# Side-chain swaps in a minibinder against a Shinella DUF4180 protein

The target is a DUF4180 domain-containing protein from Shinella kummerowiae, possibly just one domain of it.

Target sequence: MDWIDMGGTKVLLLPVKGPQITTEADGNDVIGEAFSVEAELIAIPVERLGSSFLRLETRLAGTIFQKFVNYHLRCAIIGDIAPLLEGSKALRDFVRETNKGRSIWFVDDLDGLRAKLAREKA

Starting binder, 89 residues: SGPIVPKAELAALVKEVRRRFRETKGRDPKLARVQLHRIAFIVENRALITEEDREELIDILSQALDALGEGDNEAVAELIERLVEVAER

In silico complex, binder last:
């Protein structure tokens, strides 16, 4: 069970290799893992997302992100989502607006996550 | 779904929350919030308990999280004691 400290924030970093998150039950499993290490934030590599996760019509991302928020867990999606954004204005708008908040972030890499967390504390 | 948590295991988890809250003397509200949300998640999704106990535990947890947000450590401690009592009965 691997967590890392990012400037005082305890982050559960999911491995790049592992089961894809394709159902609400998969989201519950991630929440359980975060709590087992007492993490404040879950970093999910884009490779762990199923092909339907960011298709907004499935409501999968919205459902799972809301569960994270309900249990006071933050989330960062780590990696290049440009290919997914290219085909959907709705997704581009969603990512832009979601990134303005504090609960769910889309960042390119862990250095980007570290930088966003550091900016909050400054 | 996920793994089922027997009532005895839930009780042990709540007692650990109590132990850590006493040890920190309420000076780590961030830790306490994480721990109480963990208990809420387990009660709602994994605990093998009666629905009566589930409803009562969720009500107590809601009050404990509110009290924690208000900085009322005495109330938090009392509500954690009530969590232990329900989990053990």
């Amino acid at each position: 069970m691997d967590w890392i400290d990012m400037g005082g924030t305890k982050v559960l970093l999911l491995p790049v290799k592992g089961p894809q998150i394709t159902t609400e039950a998969d989201g519950n499993d991630v929440i359980g893992e975060a709590f087992s290490v007492e993490a404040e934030l879950i970093a999910i590599p884009v490779e762990r997302l199923g092909s339907s996760f960011l298709r907004l019509e499935t409501r999968l991302a919205g459902t799972i992100f809301q569960k994270f928020v309900n249990y006071h867990l933050r989330c960062a999606i780590i990696g290049d989502i440009a290919p997914l954004l290219e085909g959907s204005k709705a997704l581009r708008d969603f990512v832009r607006e979601t990134n303005k908040g504090r609960s769910i972030w889309f960042v390119d890499d862990l250095d980007g996550l570290r930088a966003k967390l550091a900016r909050e504390k400054a | 779904s996920g793994p089922i948590v027997p009532k005895a295991e839930l009780a042990a988890l709540v007692k650990e929350v109590r132990r850590r809250f006493r040890e920190t003397k309420g000076r780590d509200p961030k830790l306490a919030r994480v721990q109480l949300h963990r208990i809420a998640f387990i009660v709602e999704n994994r605990a093998l308990i009666t629905e009566e106990d589930r409803e009562e535990l969720i009500d107590i947890l809601s009050q404990a999280l509110d009290a924690l947000g208000e900085g009322d450590n005495e109330a938090v401690a009392e509500l954690i004691e009530r969590l232990v009592e329900v989990a053990e009965r």

The target's site includes helical residues N28, I31, G32, F35 and Y71, plus loop residues E38, E40 and H72. The binder faced it mainly with its second helix. All structures, and every verdict on whether binding rose, fell or held, were computed rather than measured. Each round was built on, and compared with, the best design so far, called the template.

## Round 1: S1W/F41I

With S1W/F41I, predicted affinity fell far below the template's. Binder F41 had rested against target N28, I31, G32, F35 and Y71, while S1, in a loop, only grazed target A25. The variant could not be placed reliably. Isoleucine may cover that patch poorly, but the two swaps were not separated.

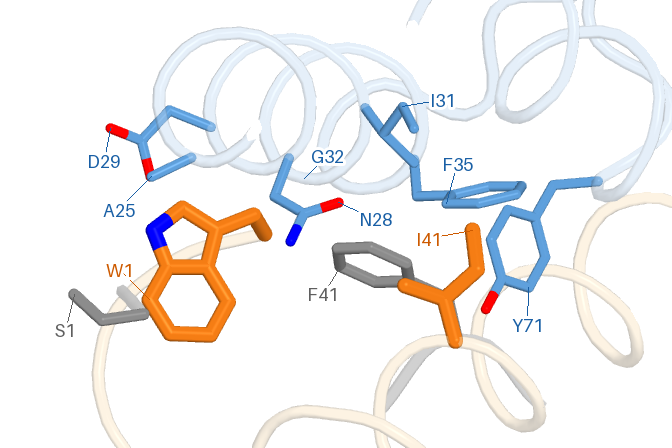
S1W/F41I overlaid on the template's pose near target A25, F35 and Y71, with old side chains gray, new ones orange and target residues blue. The close-ups each come from a single predicted structure, whose polar contacts are dashed; the discussion ignores those that don't recur across predictions.

## Round 2: R46K

R46K was expected to lower affinity. In helix 2, the arginine had brushed target N28, D29 and G32, whereas lysine brushed only D29. Since the charge was kept, arginine's longer reach may have mattered, though such faint contacts explain little.

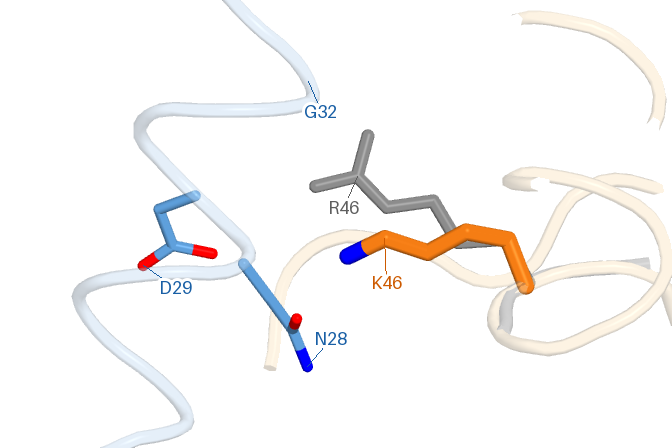
R46K beside target N28, D29 and G32.

## Round 3: H37F

Modelling H37F gave about the same binding, and the template stayed. In helix 2, both histidine and phenylalanine lay against target F35, Y71 and H72. This aromatic cluster apparently accepted either ring, with no need for histidine's polar nitrogens.

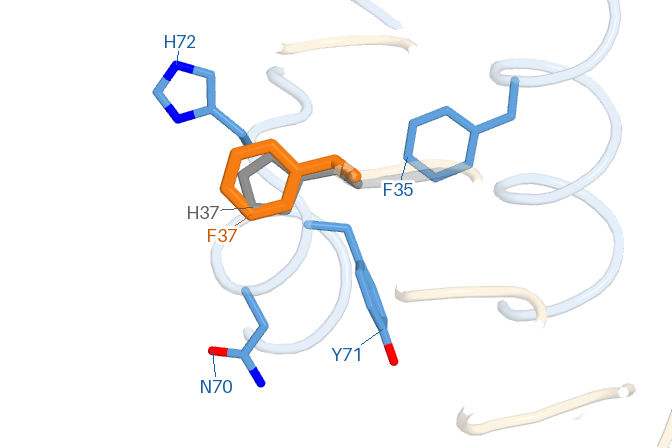
H37F among target F35, Y71 and H72.

## Round 4: F41M/E44M

Following F41M/E44M, the binder was predicted to bind far less tightly. No dependable pose emerged. The pair removed both the F41 ring and the glutamate in helix 2 that had hydrogen-bonded to target Y71, so either loss could have contributed.

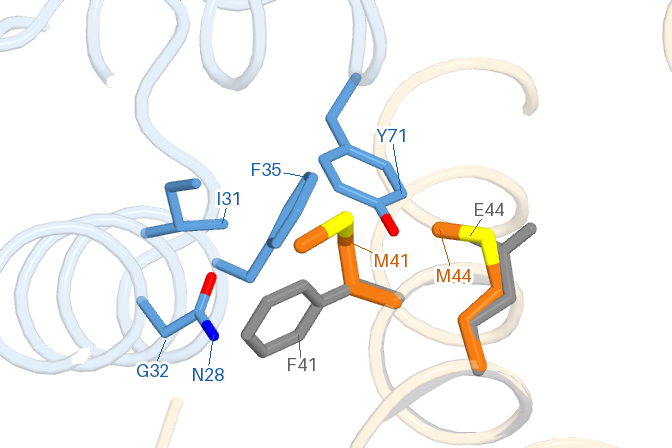
F41M/E44M overlaid on the template's pose near target I31, F35 and Y71.

## Round 5: F41M

F41M alone sharply decreased computed affinity. Even with binder E44 intact, the complex was unresolved. Methionine is hydrophobic but flexible, and probably could not replace a flat ring lying over target G32 and between its larger neighbors.

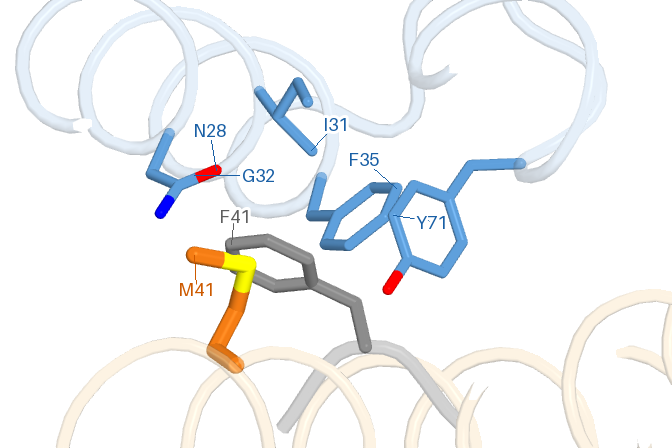
F41M near target N28, I31, G32, F35 and Y71.

## Round 6: R20M/R46Y

Predicted binding after R20M/R46Y was much weaker. Binder R20, in helix 1, had formed a salt bridge with target E38, and R46 had skimmed target N28, D29 and G32. No credible pose remained. Methionine cannot form that bridge, although the tyrosine may also have hurt.

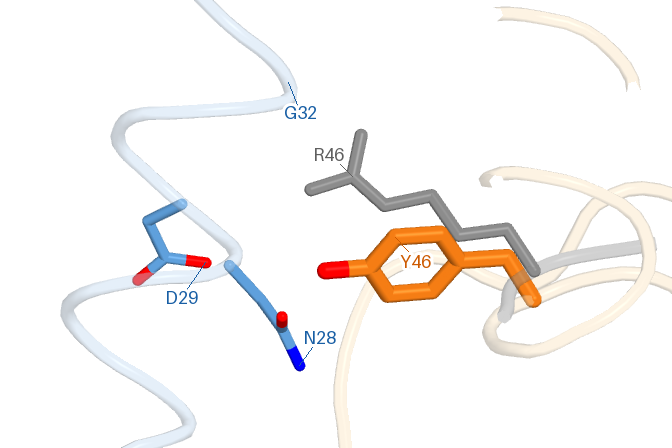
R46Y beside target N28, D29 and G32.

## Round 7: P3K/R38K

P3K/R38K greatly improved predicted affinity and became the template. Binder position 3, in a loop, had no lasting target contact before or after. In helix 2, R38 had simply leaned on target F35. Lysine kept that contact and added a hydrogen bond to the F35 backbone and a salt bridge with target E38. That suggests a better-placed positive charge, but neither swap was tested alone.

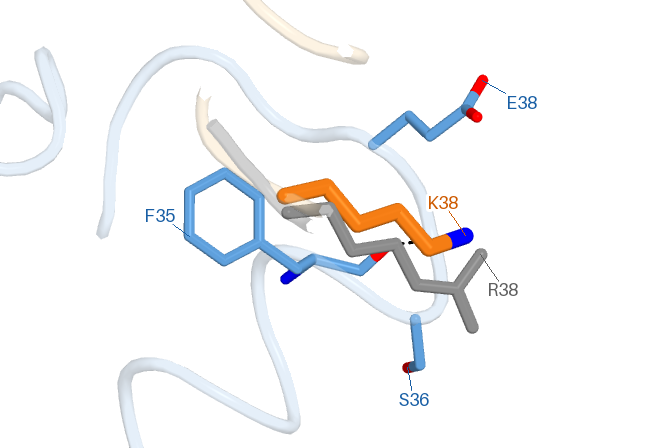
R38K beside target F35, S36 and E38.

## Round 8: S1Y

With S1Y, affinity was expected to drop. The serine had lightly touched target A25, N28 and D29, while tyrosine made no stable contact. Binder F41 also lost its packing against target N28, so a bulky N-terminus may have disturbed this edge of the interface.

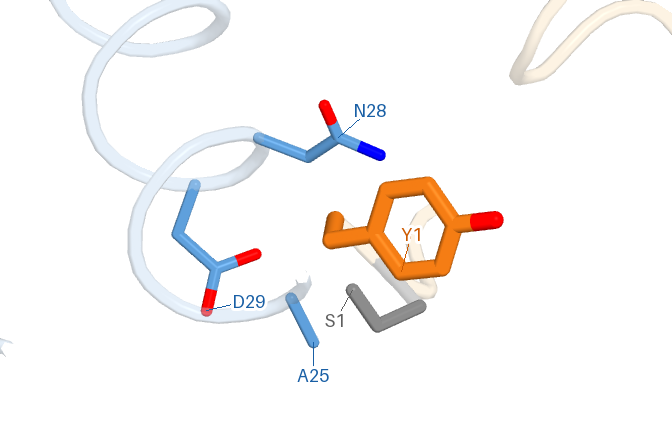
S1Y near target A25, N28 and D29.

## Round 9: F41M

Putting F41M on the updated template gave a large predicted loss of binding. Methionine held on to target I31, G32 and F35 but lost N28 and Y71, and the binder shifted. Its K30 traded a salt bridge with target E40 for one with E38, and its R33 left target H72. Binder A40 settled against target Y71, while E44 came near the like-charged target E24. The ring thus seemed to set the position of the whole helix.

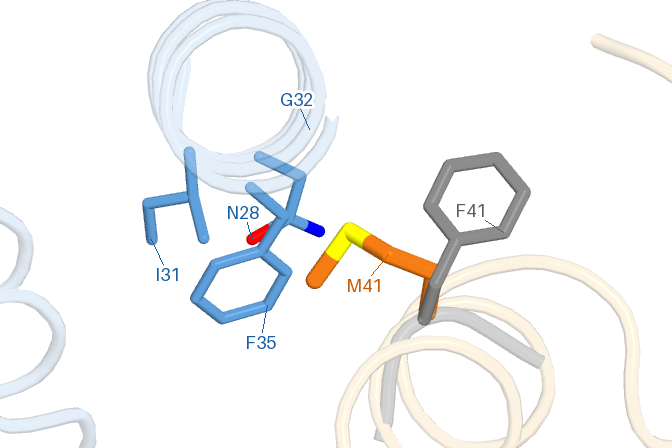
F41M near target I31, G32 and F35, with the old binder laid onto the new pose.

## Round 10: N45Y

Following N45Y, modelled binding was far less tight. The asparagine, in helix 2, had hydrogen-bonded to target Y71, and the variant found no trustworthy pose. Tyrosine can hydrogen-bond too, but was probably too large to do so from the same spot.

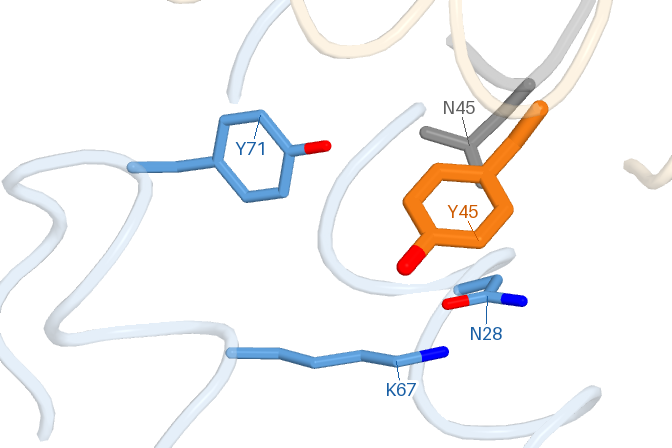
N45Y near target N28, K67 and Y71.

## Round 11: K30R/A40G/F41Y/E44I

K30R/A40G/F41Y/E44I steeply reduced computed affinity. All these positions lay in helix 2. K30 had bonded to the backbone of target G8 and paired with target E40, while A40, F41 and E44 all met target Y71. Isoleucine cannot make E44's hydrogen bond, and glycine tends to loosen helices, but without a reliable pose no single cause could be identified.

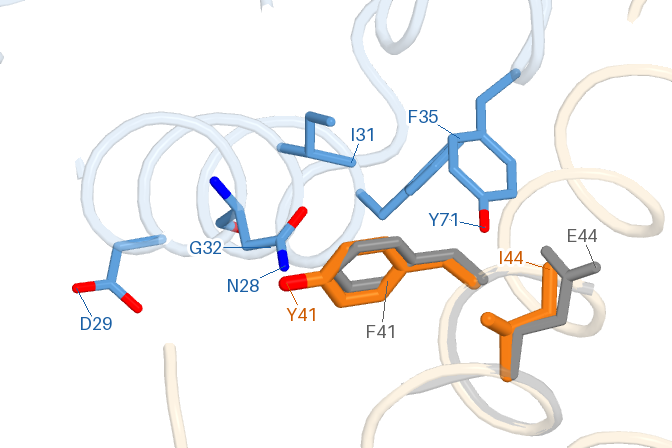
F41Y/E44I overlaid on the template's pose near target G32, F35 and Y71.

## Round 12: Q35L

Predicted binding after Q35L was stronger, and the swap was carried forward. In helix 2, glutamine had scarcely reached target E38, whereas leucine packed against it, plausibly along the glutamate's nonpolar stem. Binder K38 lost its salt bridge with E38, so that bridge was apparently dispensable.

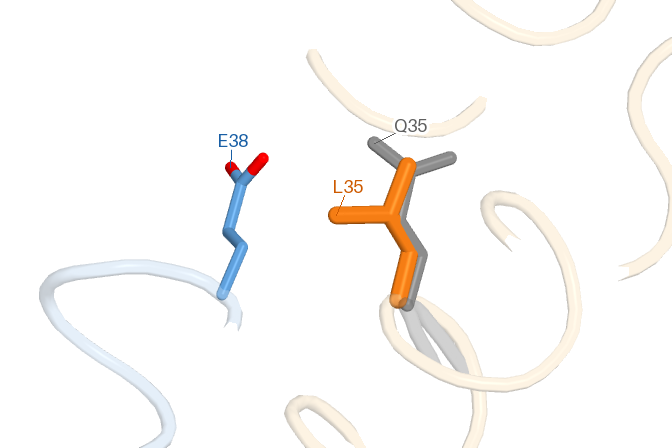
Q35L against target E38.

## Round 13: G2I/R20K/K30L/L31F

Under G2I/R20K/K30L/L31F, predicted affinity dropped heavily. Binder G2, in a loop, had only grazed target D29, and L31, in helix 2, had only grazed target E38. Leucine at 30 could keep neither the bond to target G8 nor the bridge to target E40, and lysine at 20 shortened the reach toward E38. The pose was too uncertain to apportion the effects.

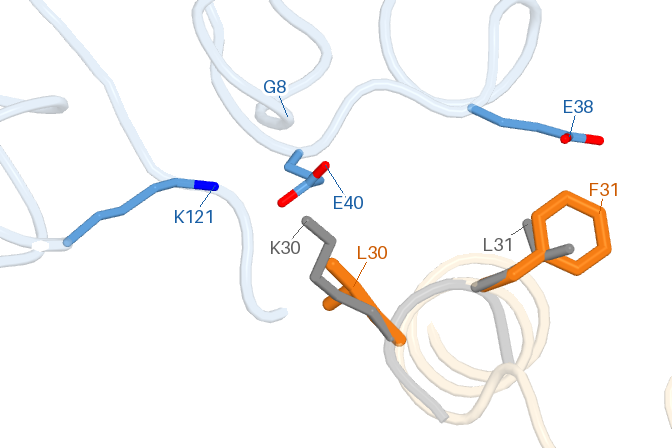
K30L/L31F overlaid on the template's pose near target G8, E38 and E40.

## Round 14: R20S

R20S was expected to decrease affinity drastically. Serine is too short, and lacks the charge, to replace the salt bridge with target E38, and no convincing pose was found. This single swap showed that the model depended on the arginine, most likely for that bridge.

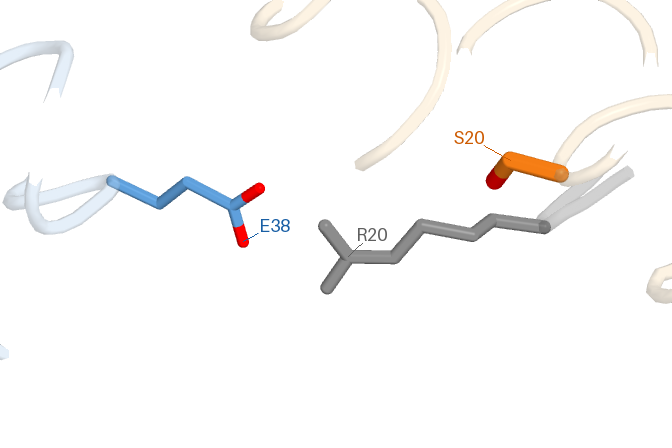
R20S near target E38.

## Round 15: K30T/K38W

Modelling K30T/K38W produced a major loss of binding. Tryptophan extended position 38's contact from target F35 to S36 and E38. Threonine, however, gave up K30's bond to target G8 and its bridge to target E40, which it now only brushed. The binder moved, and the extra packing evidently did not compensate, though either swap could have been responsible.

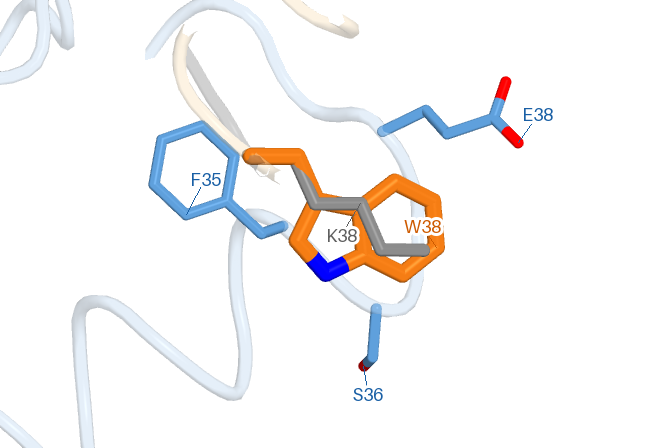
K38W against target F35, S36 and E38.

## Round 16: R20D/E44L

Following R20D/E44L, the binder was predicted to hold the target far more loosely. Its placement was again uncertain. Aspartate put a negative charge where arginine had paired with target E38, and leucine could not keep E44's hydrogen bond to target Y71. Given round 14, losing the arginine may have been enough.

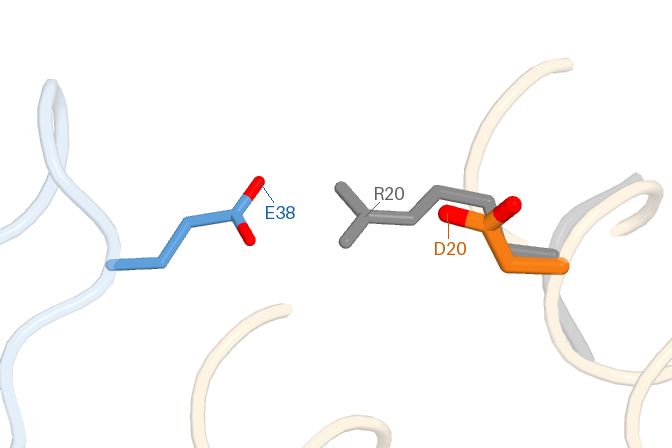
R20D overlaid on the template's pose near target E38.

## Round 17: P6T/V34I/H37F/A40L

P6T/V34I/H37F/A40L increased computed affinity and was kept. Binder position 6, in a loop, stayed clear of the target. In helix 2, I34 met target F35 and E38 as valine had, and F37 kept histidine's aromatic partners. L40 packed against target Y71, which alanine had hardly reached. Fuller hydrophobic coverage is a plausible explanation, but only H37F had been tried alone, with little effect on an earlier template.

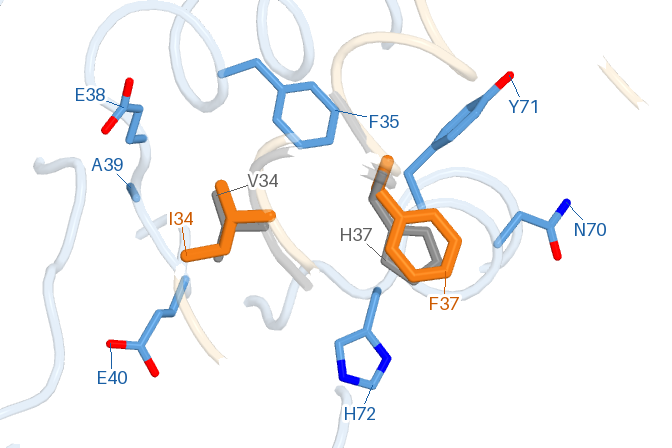
V34I/H37F near target F35, E38, Y71 and H72.

## The resulting design

The best design overall carried P3K/P6T/V34I/Q35L/H37F/R38K/A40L. It was predicted to bind far better than the start, with a confidently modelled interface.

Final binder: SGKIVTKAELAALVKEVRRRFRETKGRDPKLARILLFKILFIVENRALITEEDREELIDILSQALDALGEGDNEAVAELIERLVEVAER

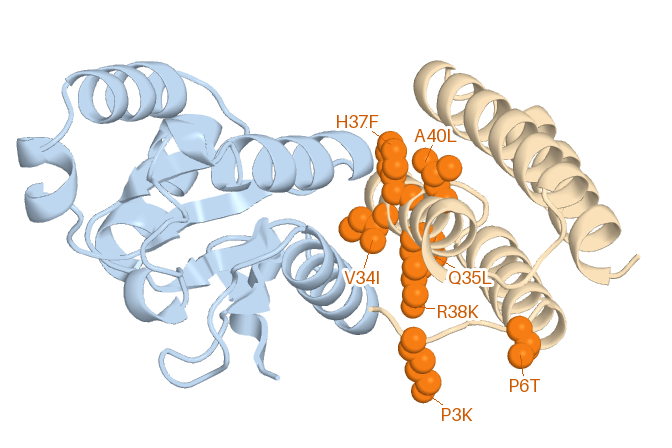
The whole final complex, with the target pale blue, the binder pale orange and side chains that differ from the start as orange spheres.

## What this target wants

The predictions favor phenylalanine at binder position 41, spanning target N28, I31, G32, F35 and Y71. Around it, they favor a ring at 37 against target F35, Y71 and H72, and aliphatic side chains at 34, 35 and 40 against target F35, E38 and Y71. Of those aliphatic swaps, only L35 was shown to help on its own.

At the acidic loop, they favor binder R20 paired with target E38 and binder K30 paired with target E40, although K30 was only ever changed alongside other residues. Lysine at 38 arrived with the largest gain, but in the final model it only packed against target F35. Binder R33 rested against target H72, while E44 and N45 supplied hydrogen bonds to target Y71.

The models argue against methionine at 41, serine at 20, tyrosine at 1 or 45, and lysine at 46. Every variant with a nonpolar residue at 44 also fared badly, though always with other swaps. Added hydrophobic bulk looked most useful where it filled out an existing light contact without displacing the central ring or the polar anchors.